# Minibinder edits against a Parcubacteria Fe-S cluster protein

The target is an Fe-S cluster protein from the Parcubacteria group.

Target sequence: MSFYREKILDHYSNPRNAGVLQDADCAHHLDNPLCGDAIDVFVKLRDNKIVDIAFQAGGCAISIAAMSMLSEKVKGMSRDAVLKLSEDDIIALLGIPLTMSRIKCGTLGLNALQSAIQKYDKQRTTKNSRS

Starting binder sequence: PLREPTFEELFEIGRRVLREHGIRISDARLRRILAGYGGDAANPDVAIFFLLDVLAAADPRSDVPKTPKGRVELALKLAREMEAAIERVRREQ

Modelled complex:
């Protein structure tokens, strides 16, 4: 319990990968209407893998810390593996007992990341129909 | 087994501790944030995240540190004071 609390506090106060990527391949913005949180996620992809990620978040401590931890977890992962991540993976990152409403705050960044990748994938698959 | 504080007791403890530290927040907003944590706010490992969310929602006139590290330090202090009050509730017959 205290190990997870200290990890969350560290990621809240020193978020990893906070900022923007000027050269991002994809990006997405989401709001959480339940808690008023907002997040922007920026992703750089190479060879079907996440090679860089950044985010800007405002709102609750759980959403900021969860995205900071997630950003470290997904570096080097294939985009297919990232798309398979779920709410259970966010619960495992946080490691403390939380209500569903706090878990939803914690999944905001995952949802934004997955949406960014899905938009990128759609753009790639539709370019055949143009020519 | 020792009794646990009710939601209303947690709300009143939180409200008192926050006022003693100059943190201004409406009763309605404090209730909504506390409801997002429920009884887990009585767990000292979780209370700090409830308090960080309260500090983020506090009236701008409140004496809330501008940096995340400052907010964590204040939230830890508030959490210790809440824990002391919660322990008094647990010992009541």
């Amino acid at each position: 319990m205290s190990f997870y609390r200290e990890k969350i506090l560290d990621h809240y106060s020193n978020p990893r990968n906070a900022g923007v990527l000027q050269d991002a391949d994809c990006a997405h913005h989401l709001d959480n209407p339940l808690c008023g949180d907002a997040i922007d996620v920026f992703v750089k992809l190479r060879d079907n893998k996440i090679v860089d990620i950044a985010f800007q978040a405002g709102g609750c401590a759980i959403s900021i810390a969860a995205m900071s931890m997630l950003s470290e977890k997904v570096k080097g992962m294939s985009r297919d593996a990232v798309l398979k991540l779920s709410e259970d993976d966010i619960i495992a990152l946080l490691g403390i007992p939380l209500t569903m409403s706090r878990i939803k705050c914690g999944t905001l960044g995952l949802n934004a990341l997955q949406s960014a990748i899905q938009k990128y994938d759609k753009q790639r698959t539709t370019k055949n129909s143009r020519s | 087994p020792l009794r646990e504080p009710t939601f209303e007791e947690l709300f009143e403890i939180g409200r008192r501790v926050l006022r003693e530290h100059g943190i201004r927040i409406s009763d309605a907003r404090l209730r909504r944030i506390l409801a997002g944590y429920g009884g887990d706010a009585a767990n000292p490992d979780v209370a700090i995240f409830f308090l960080l969310d309260v500090l983020a929602a506090a009236d701008p006139r409140s004496d809330v540190p501008k940096t995340p590290k400052g907010r964590v330090e204040l939230a830890l202090k508030l959490a210790r004071e809440m824990e002391a009050a919660i322990e008094r509730v647990r010992r009541e017959q």

Every structure and outcome here comes from computation, and none from a laboratory measurement.

## Helix 3 and its flanking contacts

In round 1, the Val46Leu + Pro68Phe variant is predicted to be a far worse binder than the starting design, which remains the working design. In a binder loop, Val46 rests on target Pro97, whereas leucine reaches Ile96 and Leu98 instead. In binder helix 4, phenylalanine meets the same target residues as proline, Tyr12 and Ser13. These contacts do not explain so large a drop.

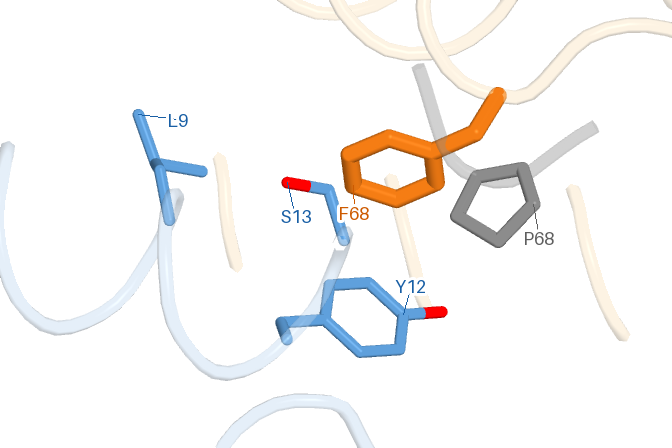
Pro68Phe beside target Leu9, Tyr12 and Ser13, with the old side chain gray, the new one orange and target residues blue, as in all close-ups. Only one of the repeated predictions is pictured each time, with dashes for its possible hydrogen bonds; the text goes by what most predictions agree on, which may be fewer bonds.

In round 2, the binder bearing Tyr37Phe + Ile48Met is predicted to hold the target less well than the working design. Binder residue 37, in helix 2, loses its hydroxyl but still lies against target Arg102. In helix 3, methionine keeps the contact Ile48 makes with target Leu9 but not the one with Arg5. Either edit could be responsible.

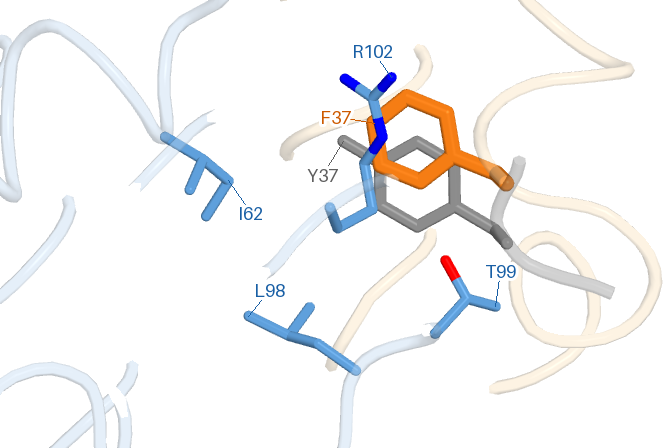
Tyr37Phe with target Ile62, Leu98, Thr99 and Arg102.

Round 3 tests Val46Ala + Phe49Ile, and computed binding is much weaker than that of the working design. Phe49, in binder helix 3, spans a largely hydrophobic patch formed by target Arg5, Ile8, Leu9, Ile62 and Ile96. Isoleucine reaches only Ile62, and Ala46 lets go of target Pro97. A new hydrogen bond from binder Arg32 to the backbone of target Leu34 apparently cannot replace the lost nonpolar contact.

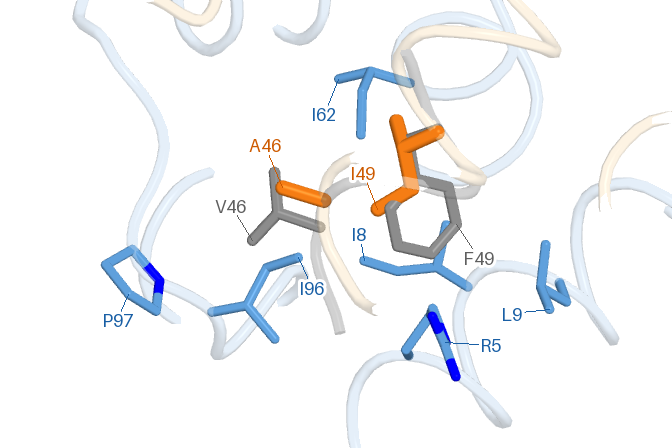
Phe49Ile and Val46Ala with target Arg5, Ile8, Leu9, Ile62, Ile96 and Pro97.

In round 4, Tyr37Phe + Leu52Phe gives a far poorer predicted binder than the working design. Leu52, in binder helix 3, sits against target Tyr12 and Ala61; phenylalanine trades Tyr12 for Leu9. Binder Phe49 loses Leu9, and binder Asp53 loses target Cys60 and Ala61, so the larger ring may displace its neighbors. Binder Phe37 also leaves target Arg102 and only grazes Thr99.

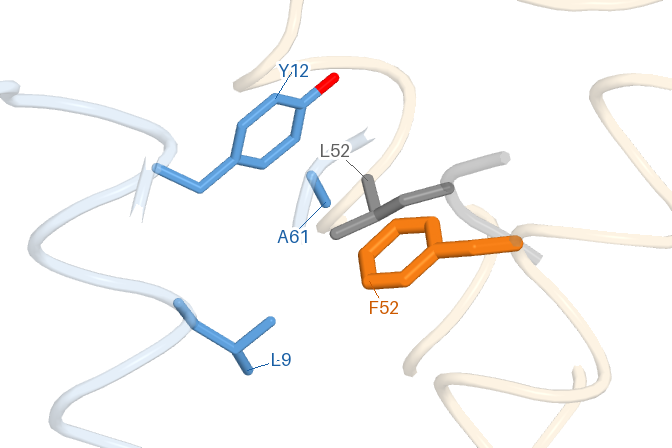
Leu52Phe with target Leu9, Tyr12 and Ala61.

## The polar patch around target Cys60

In round 5, the binder bearing Asp53His is expected to bind less well than the working design. Asp53, in binder helix 3, touches target Cys60, accepts a hydrogen bond from the Ala61 backbone and forms a salt bridge with Arg102. Histidine makes only a hydrogen bond to Arg102, which the backbone of binder Gly36 now also engages. This lone edit suggests that a small, negatively charged side chain suits the site better.

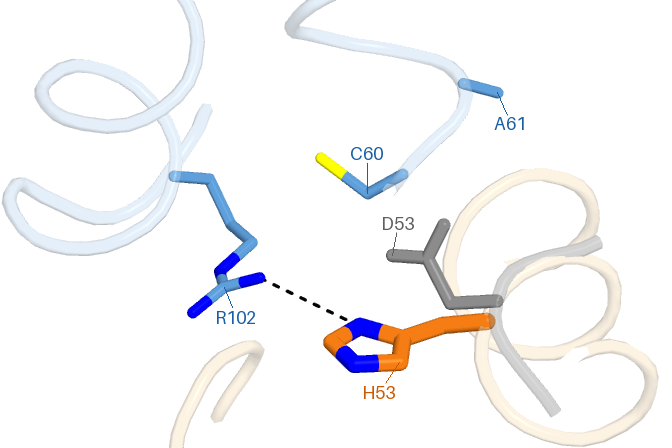
Asp53His with target Cys60, Ala61 and Arg102.

Round 6 tests Ala56Arg, whose predicted binding is stronger than that of the working design. Ala56, a turn further along binder helix 3, has no stable contact with the target. Arginine extends to form a salt bridge with target Asp37 and lies against Gly59. The new charge pair probably outweighs the contacts binder Asp53 loses with target Cys60 and Ala61. This variant becomes the working design.

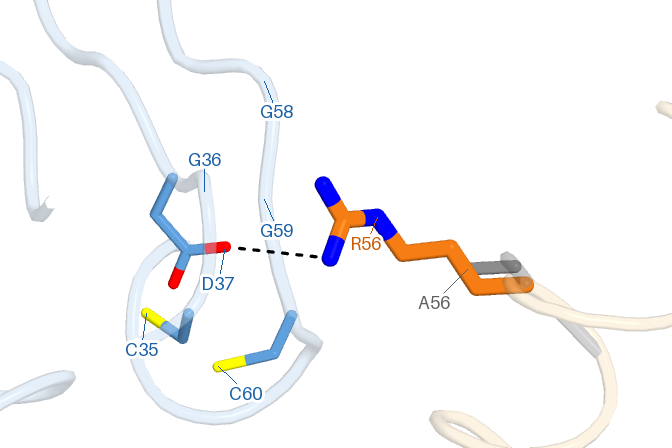
Ala56Arg with target Cys35, Gly36, Asp37, Gly58, Gly59 and Cys60.

## The hydrophobic face and its edges

In round 7, the Phe49Ala + Leu76Trp variant is modelled as a much worse binder than the working design. Of the target patch that binder Phe49 covers, alanine touches only Ile62. In helix 4, Leu76 skims target Arg5, while tryptophan reaches Met1. Binder Asp53 regains target Cys60 and Ala61, and binder Pro68 loses target Tyr12. As in round 3, the uncovered patch is a likely cost.

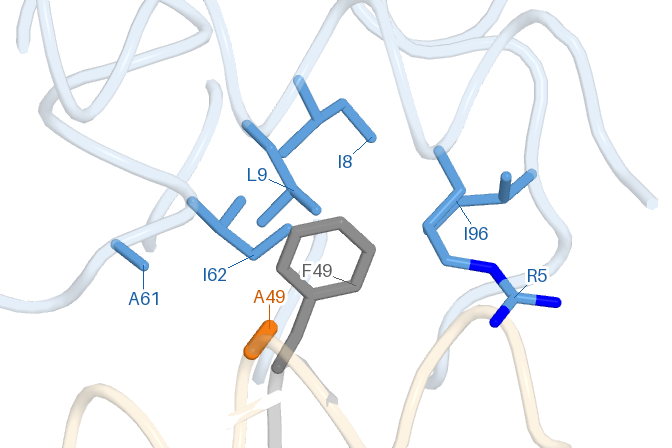
Phe49Ala with target Arg5, Ile8, Leu9, Ala61, Ile62 and Ile96.

In round 8, the binder bearing Ile48Lys + Leu52Lys is predicted to bind far less well than the working design. The original side chains cover target Arg5, Leu9, Tyr12 and Ala61. The variant cannot be placed reliably on the target, so its contacts are unknown. Positive charges would plausibly be unwelcome on this mostly nonpolar surface beside an arginine.

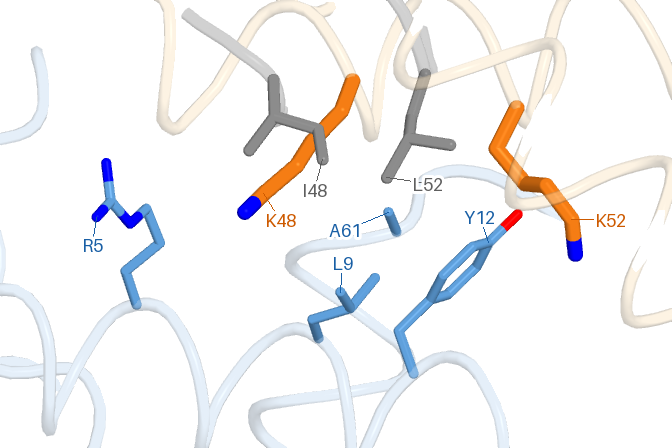
Leu52Lys and Ile48Lys with target Arg5, Leu9, Tyr12 and Ala61.

Round 9 tests Arg56Asp + Pro68Ser, and computed binding is weaker than that of the working design. Aspartate gives up the salt bridge to target Asp37, brings a like charge to that region and only brushes Gly59. Binder Ser68 keeps target Tyr12 and adds Ser13. Binder Asp53 recovers target Cys60 and Ala61, while binder Gly36 loses its hydrogen bond to target Ser101. The charge reversal is the likelier cause, though it is not tested alone.

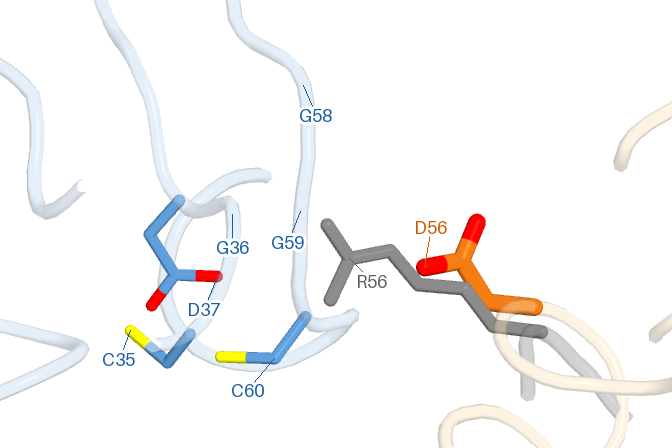
Arg56Asp with target Cys35, Gly36, Asp37, Gly58, Gly59 and Cys60.

In round 10, Asp45Thr + Phe49Tyr yields a far worse predicted binder than the working design. Binder loop residue Asp45 only skirts the target's N-terminus and Ile96, whereas threonine settles against Arg5. Binder Tyr49 covers the hydrophobic patch except for Arg5, and its hydroxyl may be hard to bury there. Binder Val46 and Gly36 lose target Pro97 and Ser101, respectively, although binder Asp53 regains its contacts and binder Arg71 bonds to target Tyr12.

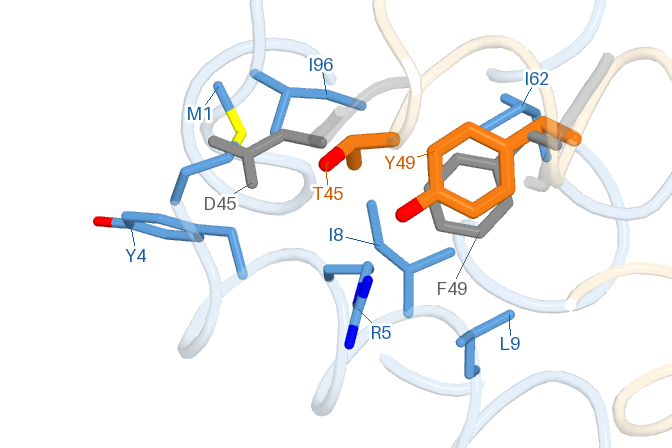
Phe49Tyr and Asp45Thr with target Met1, Tyr4, Arg5, Ile8, Leu9, Ile62 and Ile96.

In round 11, the binder bearing Ile48Ser + Phe49Met is expected to grip the target better than the working design. Methionine reaches the whole patch that phenylalanine covers, while serine only grazes target Arg5 and Leu9. Binder Asp53 regains target Cys60 and Ala61, and binder Arg71 hydrogen-bonds to target Tyr12. A flexible nonpolar chain with a smaller neighbor may let helix 3 seat better, but neither edit can be credited alone. Both are carried forward.

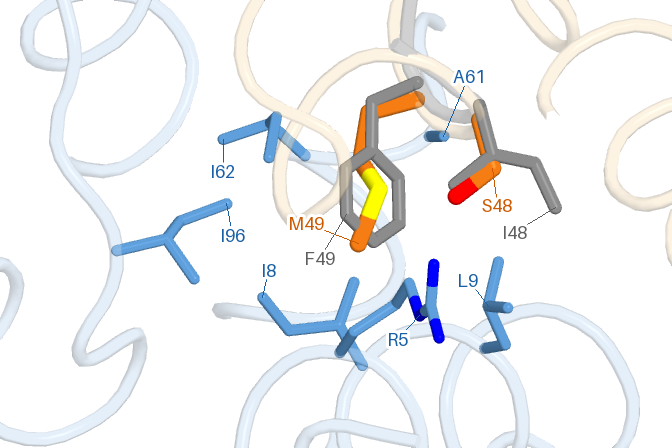
Phe49Met and Ile48Ser with target Arg5, Ile8, Leu9, Ala61, Ile62 and Ile96.

## Helix 3 from Leu52 to Arg56, with neighboring sites

Round 12 tests Asp53Ser + Arg56Gly, whose modelled binding is much weaker than that of the working design. Serine retains only target Cys60, losing Ala61 and Arg102. Glycine abandons target Asp37, Gly59 and a hydrogen bond to the backbone of target Gly36. Contacts at binder Asp45, Arg71 and Leu76 also lapse. Removing both salt bridges probably loosens the wider interface, and glycine may destabilize the helix.

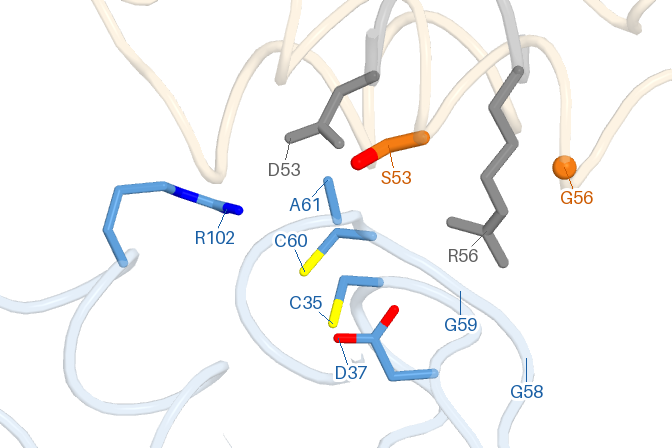
Arg56Gly and Asp53Ser with target Cys35, Asp37, Gly58, Gly59, Cys60, Ala61 and Arg102.

In round 13, the Leu52Ile + Pro68Leu variant is predicted to be a far poorer binder than the working design. Isoleucine still meets target Tyr12 and Ala61, and binder Leu68 touches Tyr12 as well as Ser13. Binder Arg71 loses its hydrogen bond to Tyr12, and binder Asp45 leaves target Ser2. Crowding around Tyr12 is possible, but the contacts account poorly for the size of the drop.

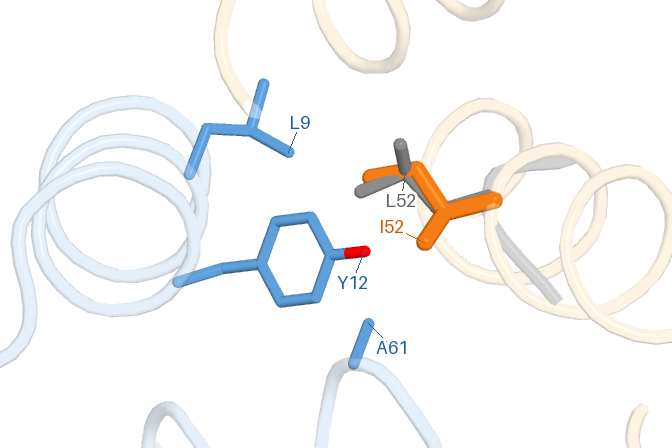
Leu52Ile with target Leu9, Tyr12 and Ala61.

In round 14, the binder bearing Asp53Val is computed to hold the target far less well than the working design. No dependable bound arrangement emerges. Valine can neither accept the hydrogen bond from target Ala61 nor pair with Arg102. Together with round 5, this single edit points to the carboxylate as a key feature.

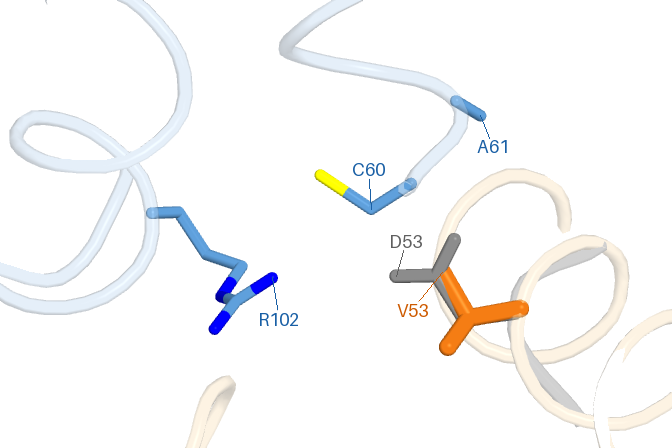
Asp53Val, laid onto the earlier design's pose, with target Cys60, Ala61 and Arg102.

Round 15 tests Asp45Glu + Arg56Glu, and predicted binding falls far below that of the working design. Binder Glu56 hydrogen-bonds to target Tyr12 in place of arginine's contacts with target Gly36, Asp37 and Gly59. Binder residue 45 shifts from target Ser2 to Met1, binder Met49 loses target Leu9, and binder Asp40 gains target Thr99. As in round 9, an acid seems a poor match for target Asp37.

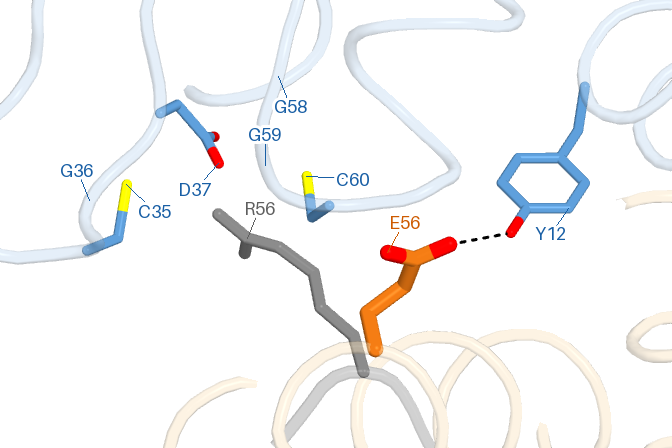
Arg56Glu with target Tyr12, Cys35, Gly36, Asp37, Gly58, Gly59 and Cys60.

In round 16, Asp45His + Leu52Phe makes a much worse modelled binder than the working design. Histidine moves from target Ser2 to Arg5 and Ile96, while phenylalanine leaves target Ala61 and lies against Leu9, Tyr12 and Ser13. Binder Met49 trades target Arg5 for Tyr12, and backbone hydrogen bonds from binder Gly36 to target Thr99 and binder Pro44 to target Arg5 disappear. The added bulk may shift the binder's seating.

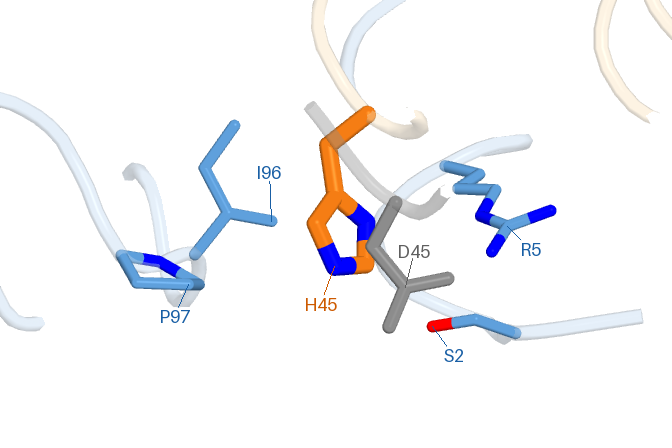
Asp45His with target Ser2, Arg5, Ile96 and Pro97.

In round 17, the binder bearing Leu52Gly + Leu76Gly is expected to bind far more weakly than the working design. Binder Leu52 covers target Tyr12 and Ala61, and binder Leu76 rests on target Leu9. Without them, the position of the binder is uncertain. Glycine removes this nonpolar surface and could also weaken helices 3 and 4.

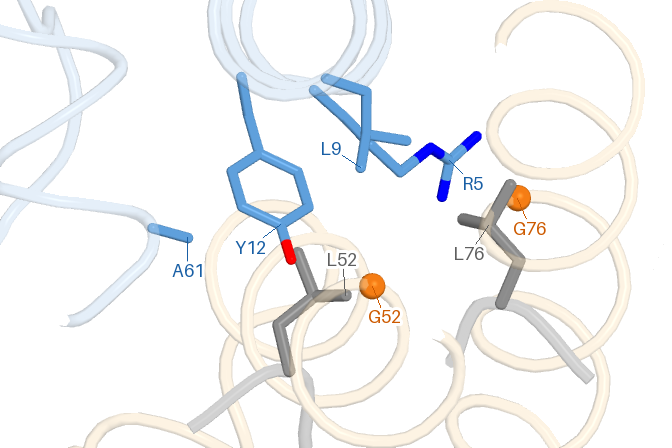
Leu52Gly and Leu76Gly with target Arg5, Leu9, Tyr12 and Ala61.

## Helix 2, the adjoining loop and helix 4

Round 18 tests Ile33Val + Asp40Glu, whose computed binding is stronger than that of the working design. Binder residue 33, in helix 2, makes no lasting target contact in either form, and loop residue 40 touches target Pro97 in both. The one gain is a hydrogen bond from binder Arg56 to the backbone of target Gly59. The contacts do not show which edit helps or how. Both enter the working design.

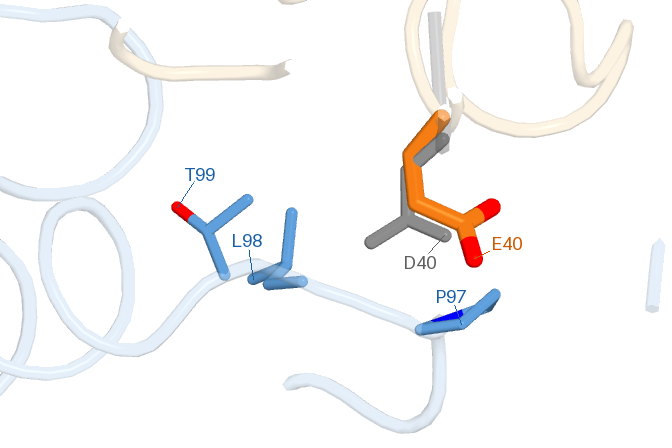
Asp40Glu with target Pro97, Leu98 and Thr99.

In round 19, the Tyr37Ala + Val72Ala variant is a far worse predicted binder than the working design. Binder Ala37 loses target Arg102, while Ala72, in helix 4, still touches target Leu9 and Tyr12. Binder Glu40 moves from target Pro97 to Thr99 and a salt bridge with Arg102, and binder Pro68 gains target Tyr12. Binder Gly36 and Val46 lose target Thr99 and Pro97, respectively. The tyrosine ring may help hold this edge in place, though its effect is not isolated.

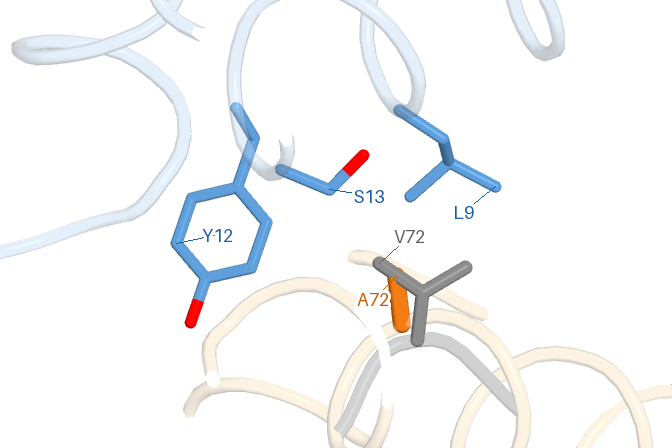
Val72Ala with target Leu9, Tyr12 and Ser13.

## The resulting interface

The best design is the variant from round 18, which carries Ile33Val + Asp40Glu + Ile48Ser + Phe49Met + Ala56Arg. Its interface is modelled with confidence, and it is predicted to bind far better than the starting design.

Final binder sequence: PLREPTFEELFEIGRRVLREHGIRISDARLRRVLAGYGGEAANPDVASMFLLDVLRAADPRSDVPKTPKGRVELALKLAREMEAAIERVRREQ

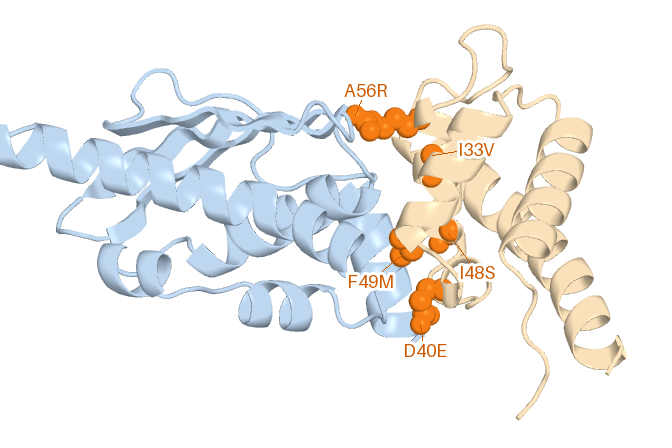
The final complex, with the target pale blue, the binder pale orange and side chains that differ from the start as orange spheres.

The predictions favor a binder whose helix 3 joins a nonpolar surface to a pair of opposite charges. Binder position 49 calls for a hydrophobic side chain long enough to span target Arg5, Ile8, Leu9, Ile62 and Ile96. Phenylalanine does so, and methionine paired with Ser48 fares better. Leucine is favored at binder position 52, against target Tyr12 and Ala61. The clearest evidence, from single edits, supports binder Asp53 facing target Arg102 and the Ala61 backbone, and binder Arg56 facing target Asp37.

Around this center, the favored design keeps binder Gly36 near target Thr99 and Ser101, Tyr37 against target Arg102, and Glu40 and Val46 against target Pro97. Binder Val72, Leu76 and Arg71 attend to target Leu9 and Tyr12.

The predictions disfavor replacing Asp53 and, on the evidence of paired edits, an acid or glycine at binder position 56, a short side chain or tyrosine at 49, and every tested substitute for Leu52. Variants that alter binder Tyr37, Asp45, Val46 or Pro68 also fare worse, although in each a second edit could be the cause.